The target is the ribosomal silencing factor RsfS from Desulfobotulus, or possibly one domain of it. Proteins of this family keep the two bacterial ribosomal subunits from joining.

Target sequence: MYEDSEKSLIPFLEAACARKAENIVAMDLANLVSYADTFLVMSVNSTRQAKAVADHMRRKLKEVQIKPLGIDGVEEGQWVLMDYGDVVVHIFHEPVRSFYDLEGLWADAPRFAGELIATMAQKALESPDPEAEKEVFWEWEDDEAPEWEDEGEGDV

Starting design, a 66-residue minibinder: PEFLYPFYFLVKSNSRIMLEIVEALLEYLYEEIEENPEYYSEEEREEMLEEIKELLKEVRKNLKQQ

Predicted complex (target, then binder):
Amino acid sequence: MYEDSEKSLIPFLEAACARKAENIVAMDLANLVSYADTFLVMSVNSTRQAKAVADHMRRKLKEVQIKPLGIDGVEEGQWVLMDYGDVVVHIFHEPVRSFYDLEGLWADAPRFAGELIATMAQKALESPDPEAEKEVFWEWEDDEAPEWEDEGEGDV
Amino acid sequence: PEFLYPFYFLVKSNSRIMLEIVEALLEYLYEEIEENPEYYSEEEREEMLEEIKELLKEVRKNLKQQ
């Protein structure tokens, strides 16, 4: 039973869901490698979203005194690795995740926390994080939203 | 190829753990591409395998320096 391991994931999952990370999988590496207990793997749809997930996660975990041992890949945003010791977070731009096939590499790692993940993802969809709204919902009143489309030269 | 681009940064990580993860994935990708030649043109496959070999040399060098 993964009760303690699932509880330790809650702040990670809350932060990931608040920035709409998708396809979240927790993999138990404790019997396969010596350096981590859990890989928490998730997908994003843009490199900007990868950075937003990573930044939000770092900030929220700091509030509960959890600091990373190292973070790599955030500047590029295609594959972000956040080493929290027992938990290693992988944030992938989805096409990169599909090519790498991490599920194949670690096919022997048990998956866990699926019900918790599904519940938290659904809750986040029903009760959006107000700070995510600063990045997204400044546009929620379509006719009266700030013209983020004025940056249309970047829309290609 | 663009899918290998993250590795160019990650093989230089100062973290042994991240280097071990990167090495494992590079070895896995090498095997997958080598065992499935029909999924890629011959030119694509050779380019990817050569890039992975270079990345593996770099990550292994950096692991030994730990």

The site spans a face of strands bearing the target's F39, W79, L81 and H90, a helical stretch including F99, Y100 and L105, and loops carrying Y35 and D72. The binder meets it with its first two helices and the loop between them. Every structure and binding outcome here is computed, not measured.

All changes are to the binder, and each variant builds on the running best, initially the starting design.

## Variant 1: I21T

Problem: The binder's I21, in helix 2, nestles among the target's Y35, F39, W79 and H90. Would I21T be a gain or a loss for binding?

Solution: A large predicted loss. Threonine hydrogen-bonds to Y35 and touches W79 and W106, but leaves F39 and H90. A small polar side chain probably fills this aromatic pocket poorly.

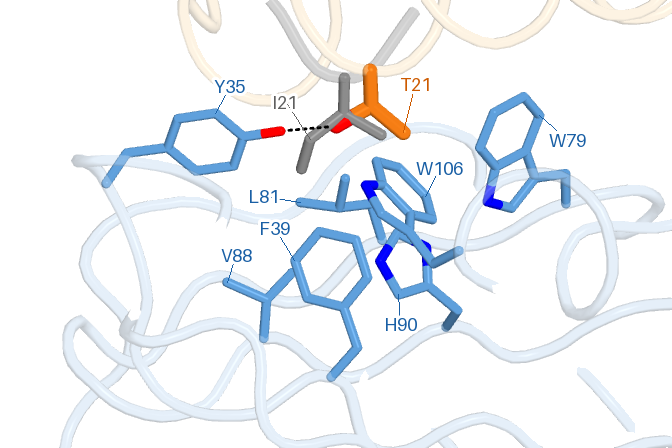
I21T with the target's Y35, F39, W79 and H90; close-ups show the old side chain in gray, the new in orange and target residues in blue. Throughout, dashed lines are the polar contacts of just the one model drawn; the text follows the consensus of the predictions, so the two can differ.

## Variant 2: A24I

Problem: The binder's A24, in helix 2, just grazes the target's L105. Compared with the running best, does A24I improve binding?

Solution: No, predicted binding declines. Isoleucine reaches the target's L105 and W106, but the binder's F3 loses P95 and V96, and its F7 loses W79. The added bulk may prop helix 1 away from the target.

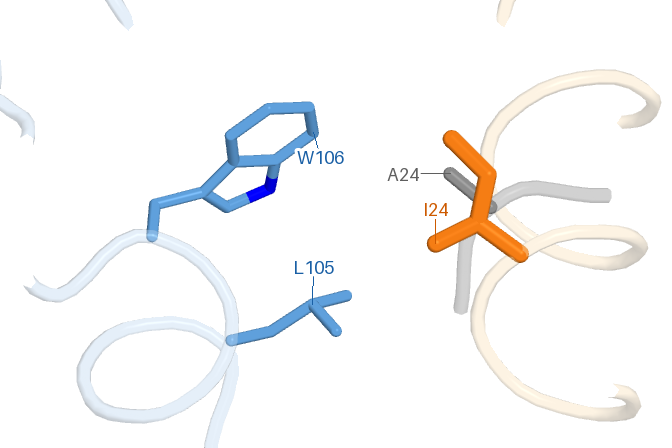
A24I beside the target's L105 and W106.

## Variant 3: I17R+E20N

Problem: Early in helix 2, the binder's I17 and E20 both rest against the target's Y35. What does I17R+E20N do to binding?

Solution: Binding is predicted to become much weaker. Both new residues still touch Y35, and arginine adds a hydrogen bond to its backbone and a salt bridge to the target's D83. These favorable-looking contacts don't explain the drop, and neither change can be blamed alone.

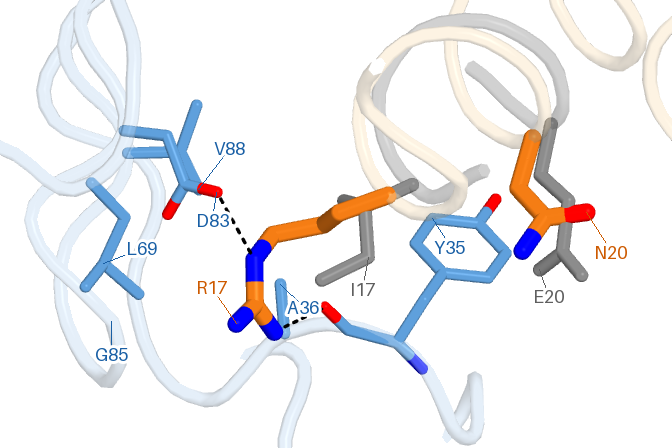
I17R+E20N near the target's Y35 and D83.

## Variant 4: F7L+L25I

Problem: The binder's F7, in helix 1, touches the target's W79 and Y100. Its L25, in helix 2, touches those plus L102 and L105. Is F7L+L25I going to bind worse?

Solution: No, about equally in the prediction. L7 keeps both partners and I25 gives up only W79, so similar hydrophobic side chains seem adequate here. The running best stays, as it does whenever a variant merely ties.

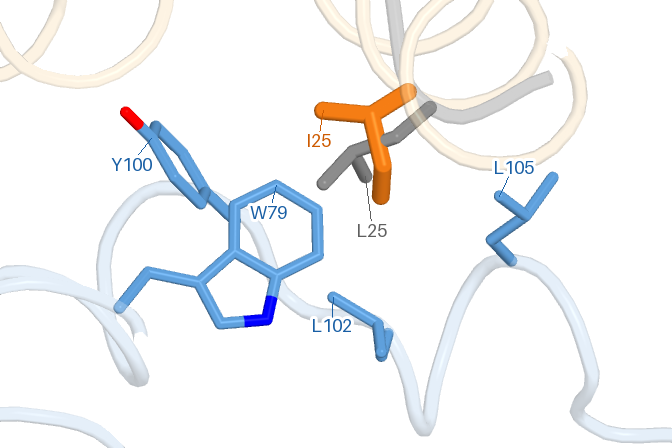
L25I among the target's W79, Y100, L102 and L105.

## Variant 5: I21V

Problem: I21V trims one carbon from the binder residue lying among the target's Y35, F39, W79 and H90. Does it improve or worsen binding?

Solution: It worsens predicted binding, though less than threonine. Valine keeps those partners and adds W106, while the binder's M18 loses the target's M82 and D83. The pocket appears to reward both nonpolar character and isoleucine's full length.

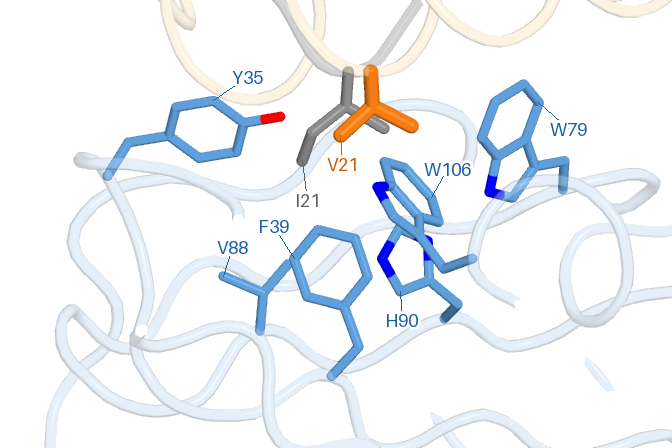
V21, from I21V, with the target's Y35, F39, W79, H90 and W106.

## Variant 6: L10I+M48V

Problem: The binder's L10, in helix 1, lies against the target's D72, W79 and L81, while M48, in helix 3, brushes F99. Any binding penalty from L10I+M48V?

Solution: Yes, a predicted penalty. I10 retains only W79, and V48 has no lasting contact. Isoleucine branches closer to the backbone and may lack leucine's reach, though M48V could also contribute.

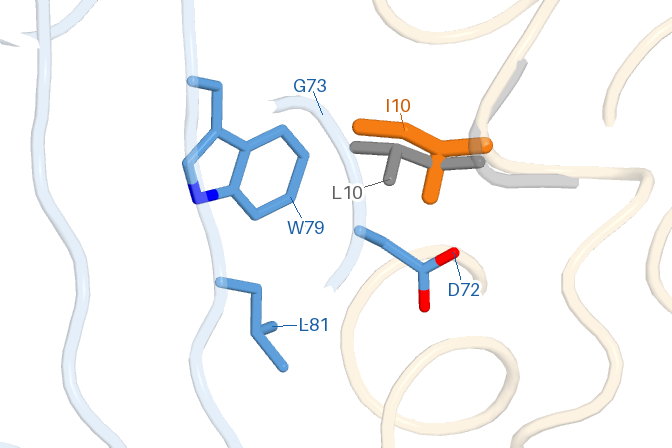
L10I near the target's D72, W79 and L81.

## Variant 7: Y5R+Y28I

Problem: The binder's Y5, in helix 1, touches the target's E76. Its Y28, in helix 2, hydrogen-bonds to D101 and leans on G104 and L105. Would Y5R+Y28I be a gain or a loss?

Solution: A predicted loss. R5 finds no stable partner, I28 keeps only L105, and the binder shifts. Tyrosine offers both a broad ring and a hydroxyl, which may matter at either position.

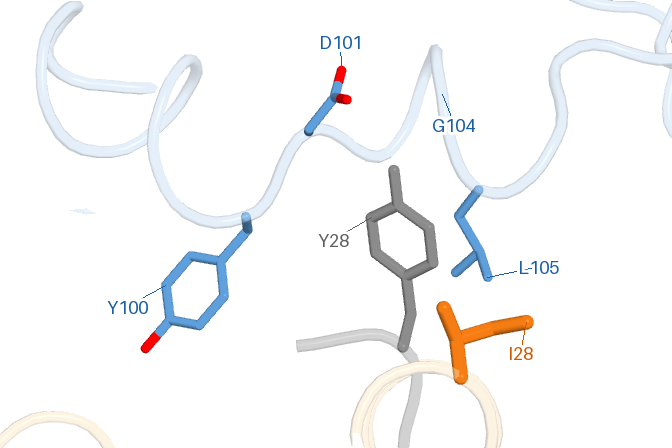
Y28I beside the target's D101, G104 and L105.

## Variant 8: A24G

Problem: A24G removes the binder's methyl group that skims the target's L105. Is binding improved over the running best?

Solution: No, predicted binding declines sharply. Glycine remains at the fringe of L105, while the binder's L10 loses L81 and its M18 loses M82 and D83. Glycine may loosen helix 2. Given the isoleucine result, this position seems to suit a small, helix-favoring residue.

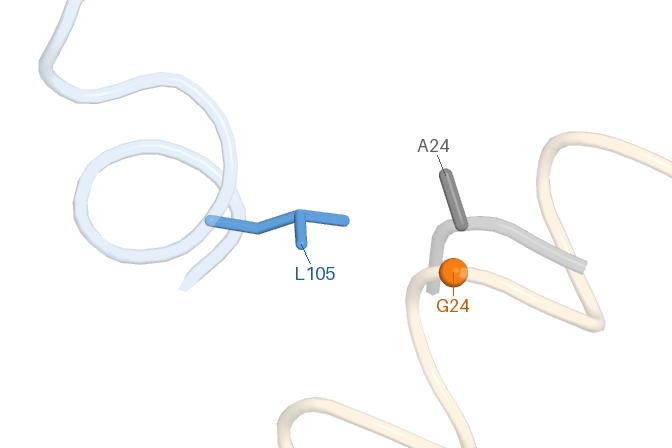
A24G next to the target's L105.

## Variant 9: L4I

Problem: The binder's L4, in helix 1, has no consistent contact with the target. What consequence does L4I have for binding?

Solution: Modelled binding becomes weaker. I4 makes no lasting contact either, and the binder's L10 and M18 lose some target neighbors. Similar losses accompanied the neutral F7L+L25I, so the contacts leave this result unexplained.

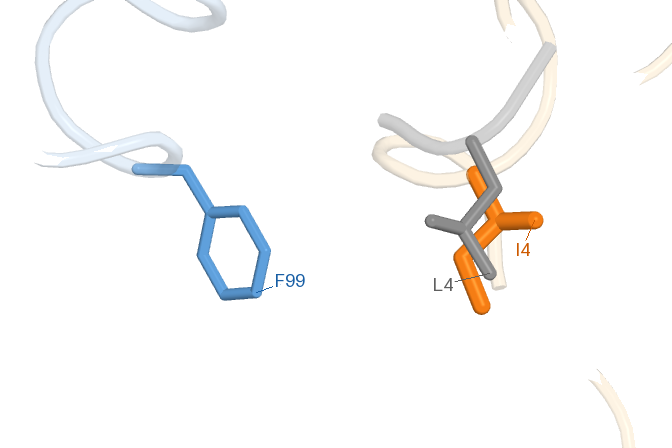
L4I with the target's F99.

## Variant 10: P6M+E20L

Problem: The binder's P6, in helix 1, sits against the target's W79, and its E20 against Y35. Will P6M+E20L bind worse?

Solution: Yes, it is expected to. L20 stays on Y35, but M6 meets the target's Q78, V96 and Y100 instead of W79. The binder shifts, and its F7 also loses W79. Methionine may reseat helix 1, though this pair cannot separate the two changes.

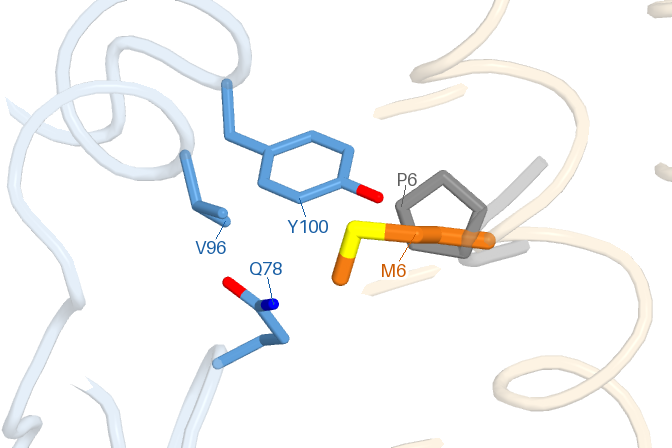
P6M near the target's Q78, V96 and Y100, with the old binder laid onto the new pose.

## Variant 11: S13D

Problem: In the binder's loop, S13 hydrogen-bonds to the target's D72. Does S13D improve or worsen binding?

Solution: Neither; it looks neutral in the prediction. Aspartate loses that bond, as might be expected between two acids, and the binder shifts. Its F3 loses contacts with P95, V96 and Y100, but its S15 now hydrogen-bonds to D72 and its L10 reaches Y100, perhaps compensating.

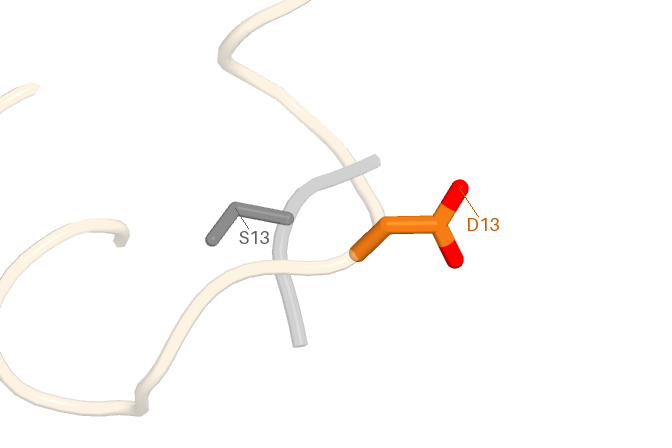
S13D, with the old binder laid onto the new pose and no target residue close enough to draw.

## Variant 12: P6L

Problem: P6L replaces only the binder's proline that rests on the target's W79. Is there a binding penalty?

Solution: Yes, a penalty is predicted. Leucine touches the target's Y100 instead, and the binder's F7 again loses W79. Together with the methionine variant, this suggests that compact, rigid proline helps seat helix 1.

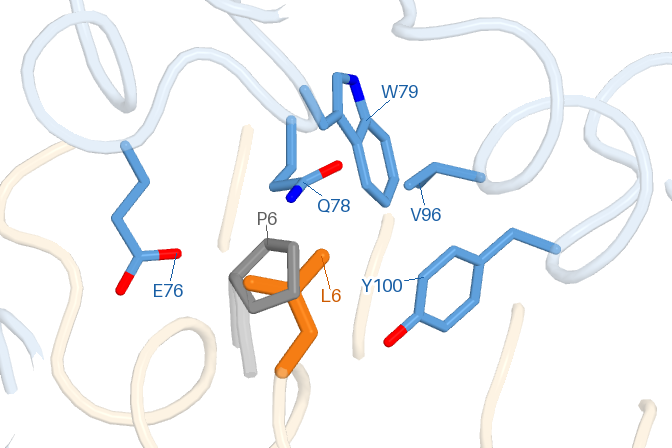
P6L near the target's W79 and Y100.

## Variant 13: I33V

Problem: The binder's I33, late in helix 2, lightly brushes the target's F99. Would I33V be a gain or a loss?

Solution: A computed loss. Valine no longer makes even that contact reliably. So faint a touch hardly explains the result; packing within the binder might also suffer.

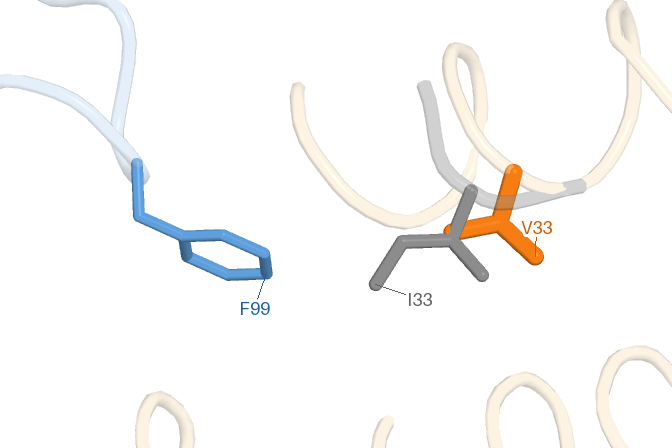
I33V beside the target's F99.

## Variant 14: S15N+E20L

Problem: The binder's loop residue S15 only just reaches the target's D83, and its E20 rests on Y35. Does S15N+E20L improve on the running best?

Solution: Yes, predicted binding improves, and this becomes the running best. The longer asparagine hydrogen-bonds to D83, while leucine gives Y35 a nonpolar neighbor. Both are plausible benefits, but neither is tested alone, and E20L also appeared in an unsuccessful pair.

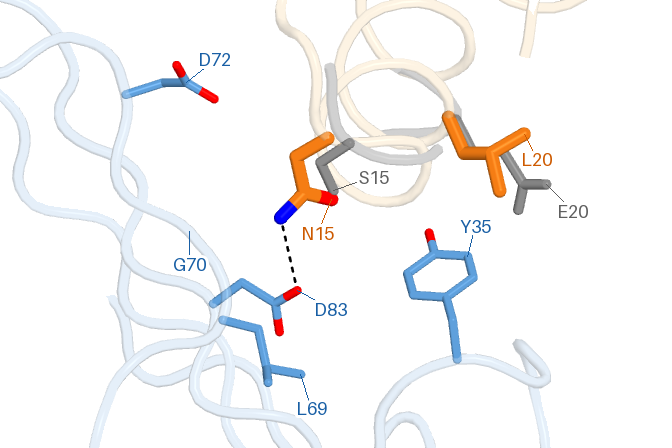
S15N+E20L with the target's Y35 and D83.

## Variant 15: F3D+I21E

Problem: The binder's F3, in helix 1, touches the target's P95, V96 and F99 and makes a backbone hydrogen bond to Y100. Its I21 now contacts L81 alongside Y35, F39, W79 and H90. How does F3D+I21E affect binding?

Solution: Predicted binding becomes far weaker. D3 keeps only F99, while E21 hydrogen-bonds to Y35 but loses L81. Placing charges against largely nonpolar surfaces is probably costly, though each change's share is unknown.

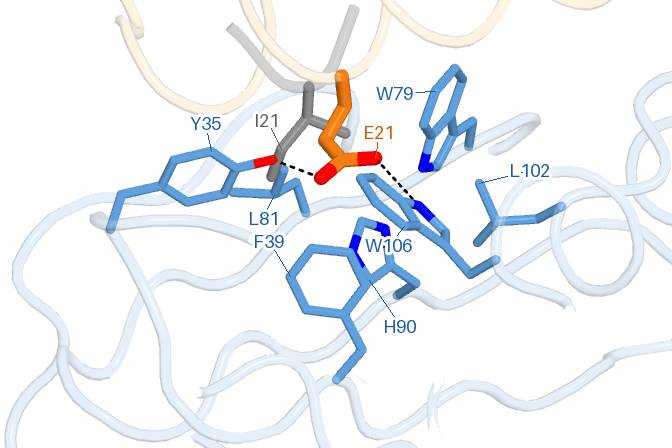
I21E among the target's Y35, F39, W79, L81 and H90.

## Variant 16: F7H+I21Y

Problem: The binder's F7 lies against the target's W79 and Y100, and its I21 occupies the pocket on W79's other flank. Is F7H+I21Y going to bind worse?

Solution: Yes, far worse by prediction. The modelled arrangement is too uncertain for contacts to be read. Tyrosine may overfill the pocket, and histidine may be too polar for its aromatic neighbors.

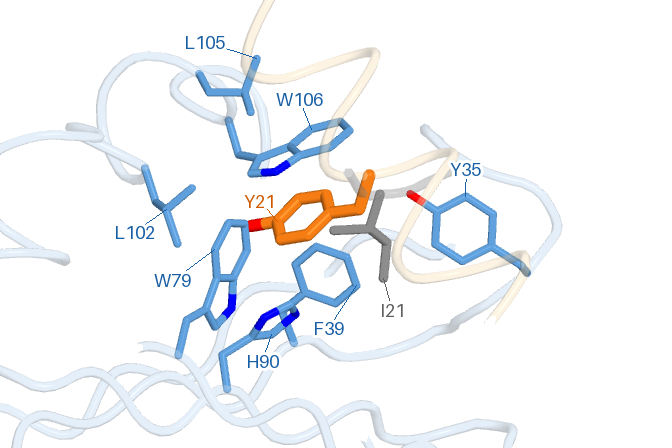
I21Y with the target's Y35, F39, W79 and H90.

## Variant 17: I17V

Problem: I17V shortens the binder side chain that meets the target's Y35 near the start of helix 2. Does it improve or worsen binding?

Solution: It improves predicted binding and joins S15N+E20L in the running best. Valine keeps Y35 and also touches the target's D83. A compact side chain may let this end of the helix settle closer, which fits the poor showing of the arginine-containing pair.

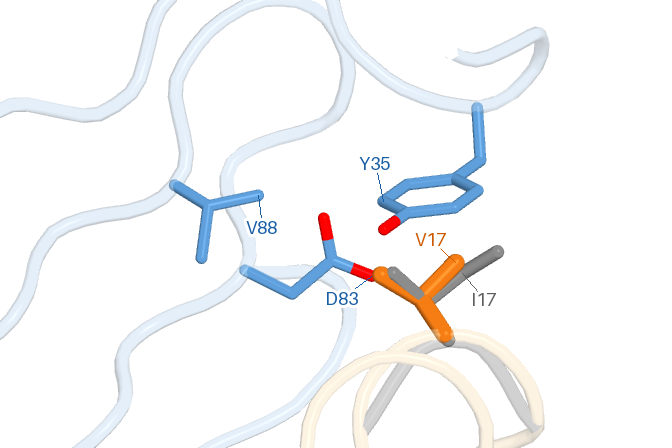
I17V near the target's Y35, D83 and V88.

## Variant 18: E32D

Problem: The binder's E32, late in helix 2, has no regular partner on the target. Any binding penalty from E32D?

Solution: None is predicted, and no bonus either. Aspartate keeps the charge and likewise stays clear of the target, so the interface probably notices little. E32 stays.

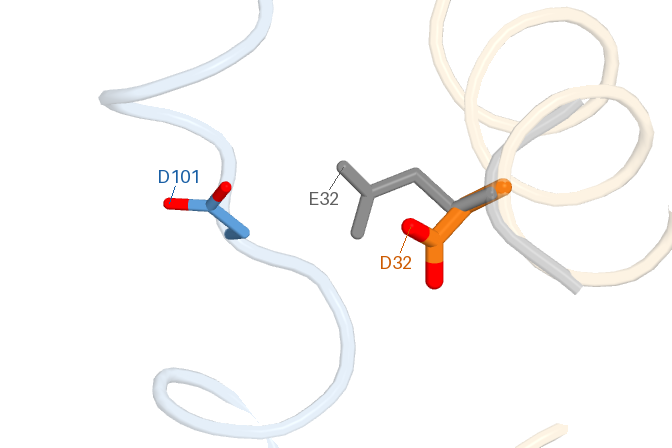
E32D with the target's D101.

## Variant 19: L25A

Problem: The binder's L25 contacts the target's W79, Y100, L102 and L105. Would L25A be a gain or a loss?

Solution: Neither one, according to the prediction. Alanine keeps W79 and L102, while the binder's Y28 gains L102 and moves its hydrogen bond to the backbone of D101. That adjustment may offset the missing bulk. L25 stays.

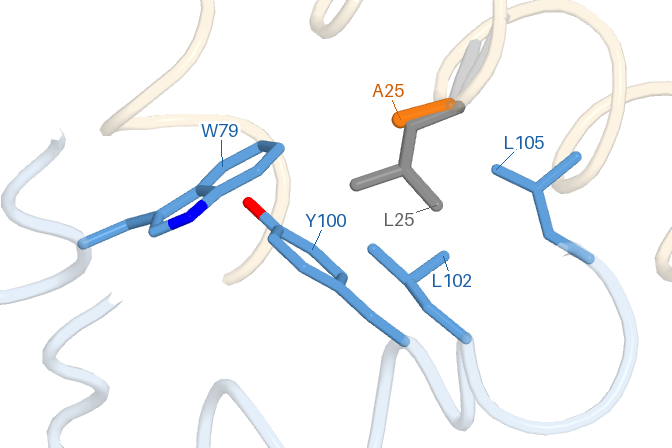
L25A among the target's W79, Y100, L102 and L105.

## What the predictions favor

The overall best design carries S15N+I17V+E20L. It is predicted to bind far better than the start, with a confidently modelled interface.

Final sequence: PEFLYPFYFLVKSNNRVMLLIVEALLEYLYEEIEENPEYYSEEEREEMLEEIKELLKEVRKNLKQQ

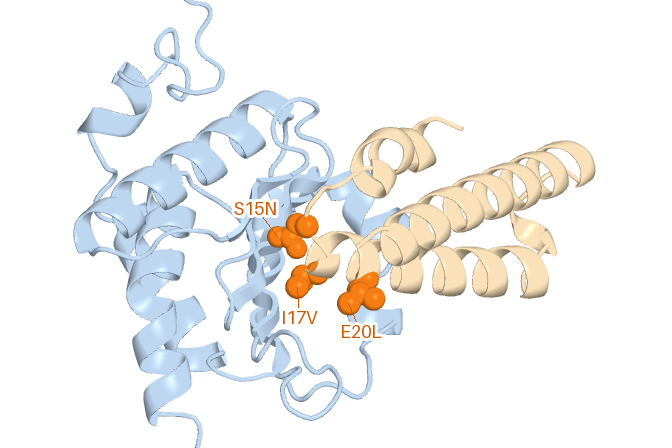
The final complex, with the target pale blue, the binder pale orange and side chains that differ from the start as orange spheres.

The predictions favor isoleucine at binder position 21, in the pocket formed by the target's Y35, F39, W79, L81 and H90. Smaller replacements lose ground, as do the pairs that put a charged or aromatic residue there. Position 24, beside the target's L105, favors alanine over both glycine and isoleucine.

Around the target's Y35 and D83, the favored arrangement is a compact valine at binder position 17, with a hydrogen-bonding asparagine at 15 and a nonpolar leucine at 20, the last two supported only as a pair.

In helix 1, the predictions favor keeping P6 and L4. The binder's F3, L10 and Y28 also appear worth retaining, for nonpolar contact and Y28's hydrogen bond to the target's D101, though that evidence comes from paired changes. I33 is preferred to valine despite its faint contact. There is more freedom at 13, 25 and 32, and position 7 accepts leucine when paired with L25I.

The things to avoid are polar or charged groups in the hydrophobic patches, extra bulk at 6 or 24, and glycine at 24. A new hydrogen bond or salt bridge is no guarantee of better predicted binding on this target.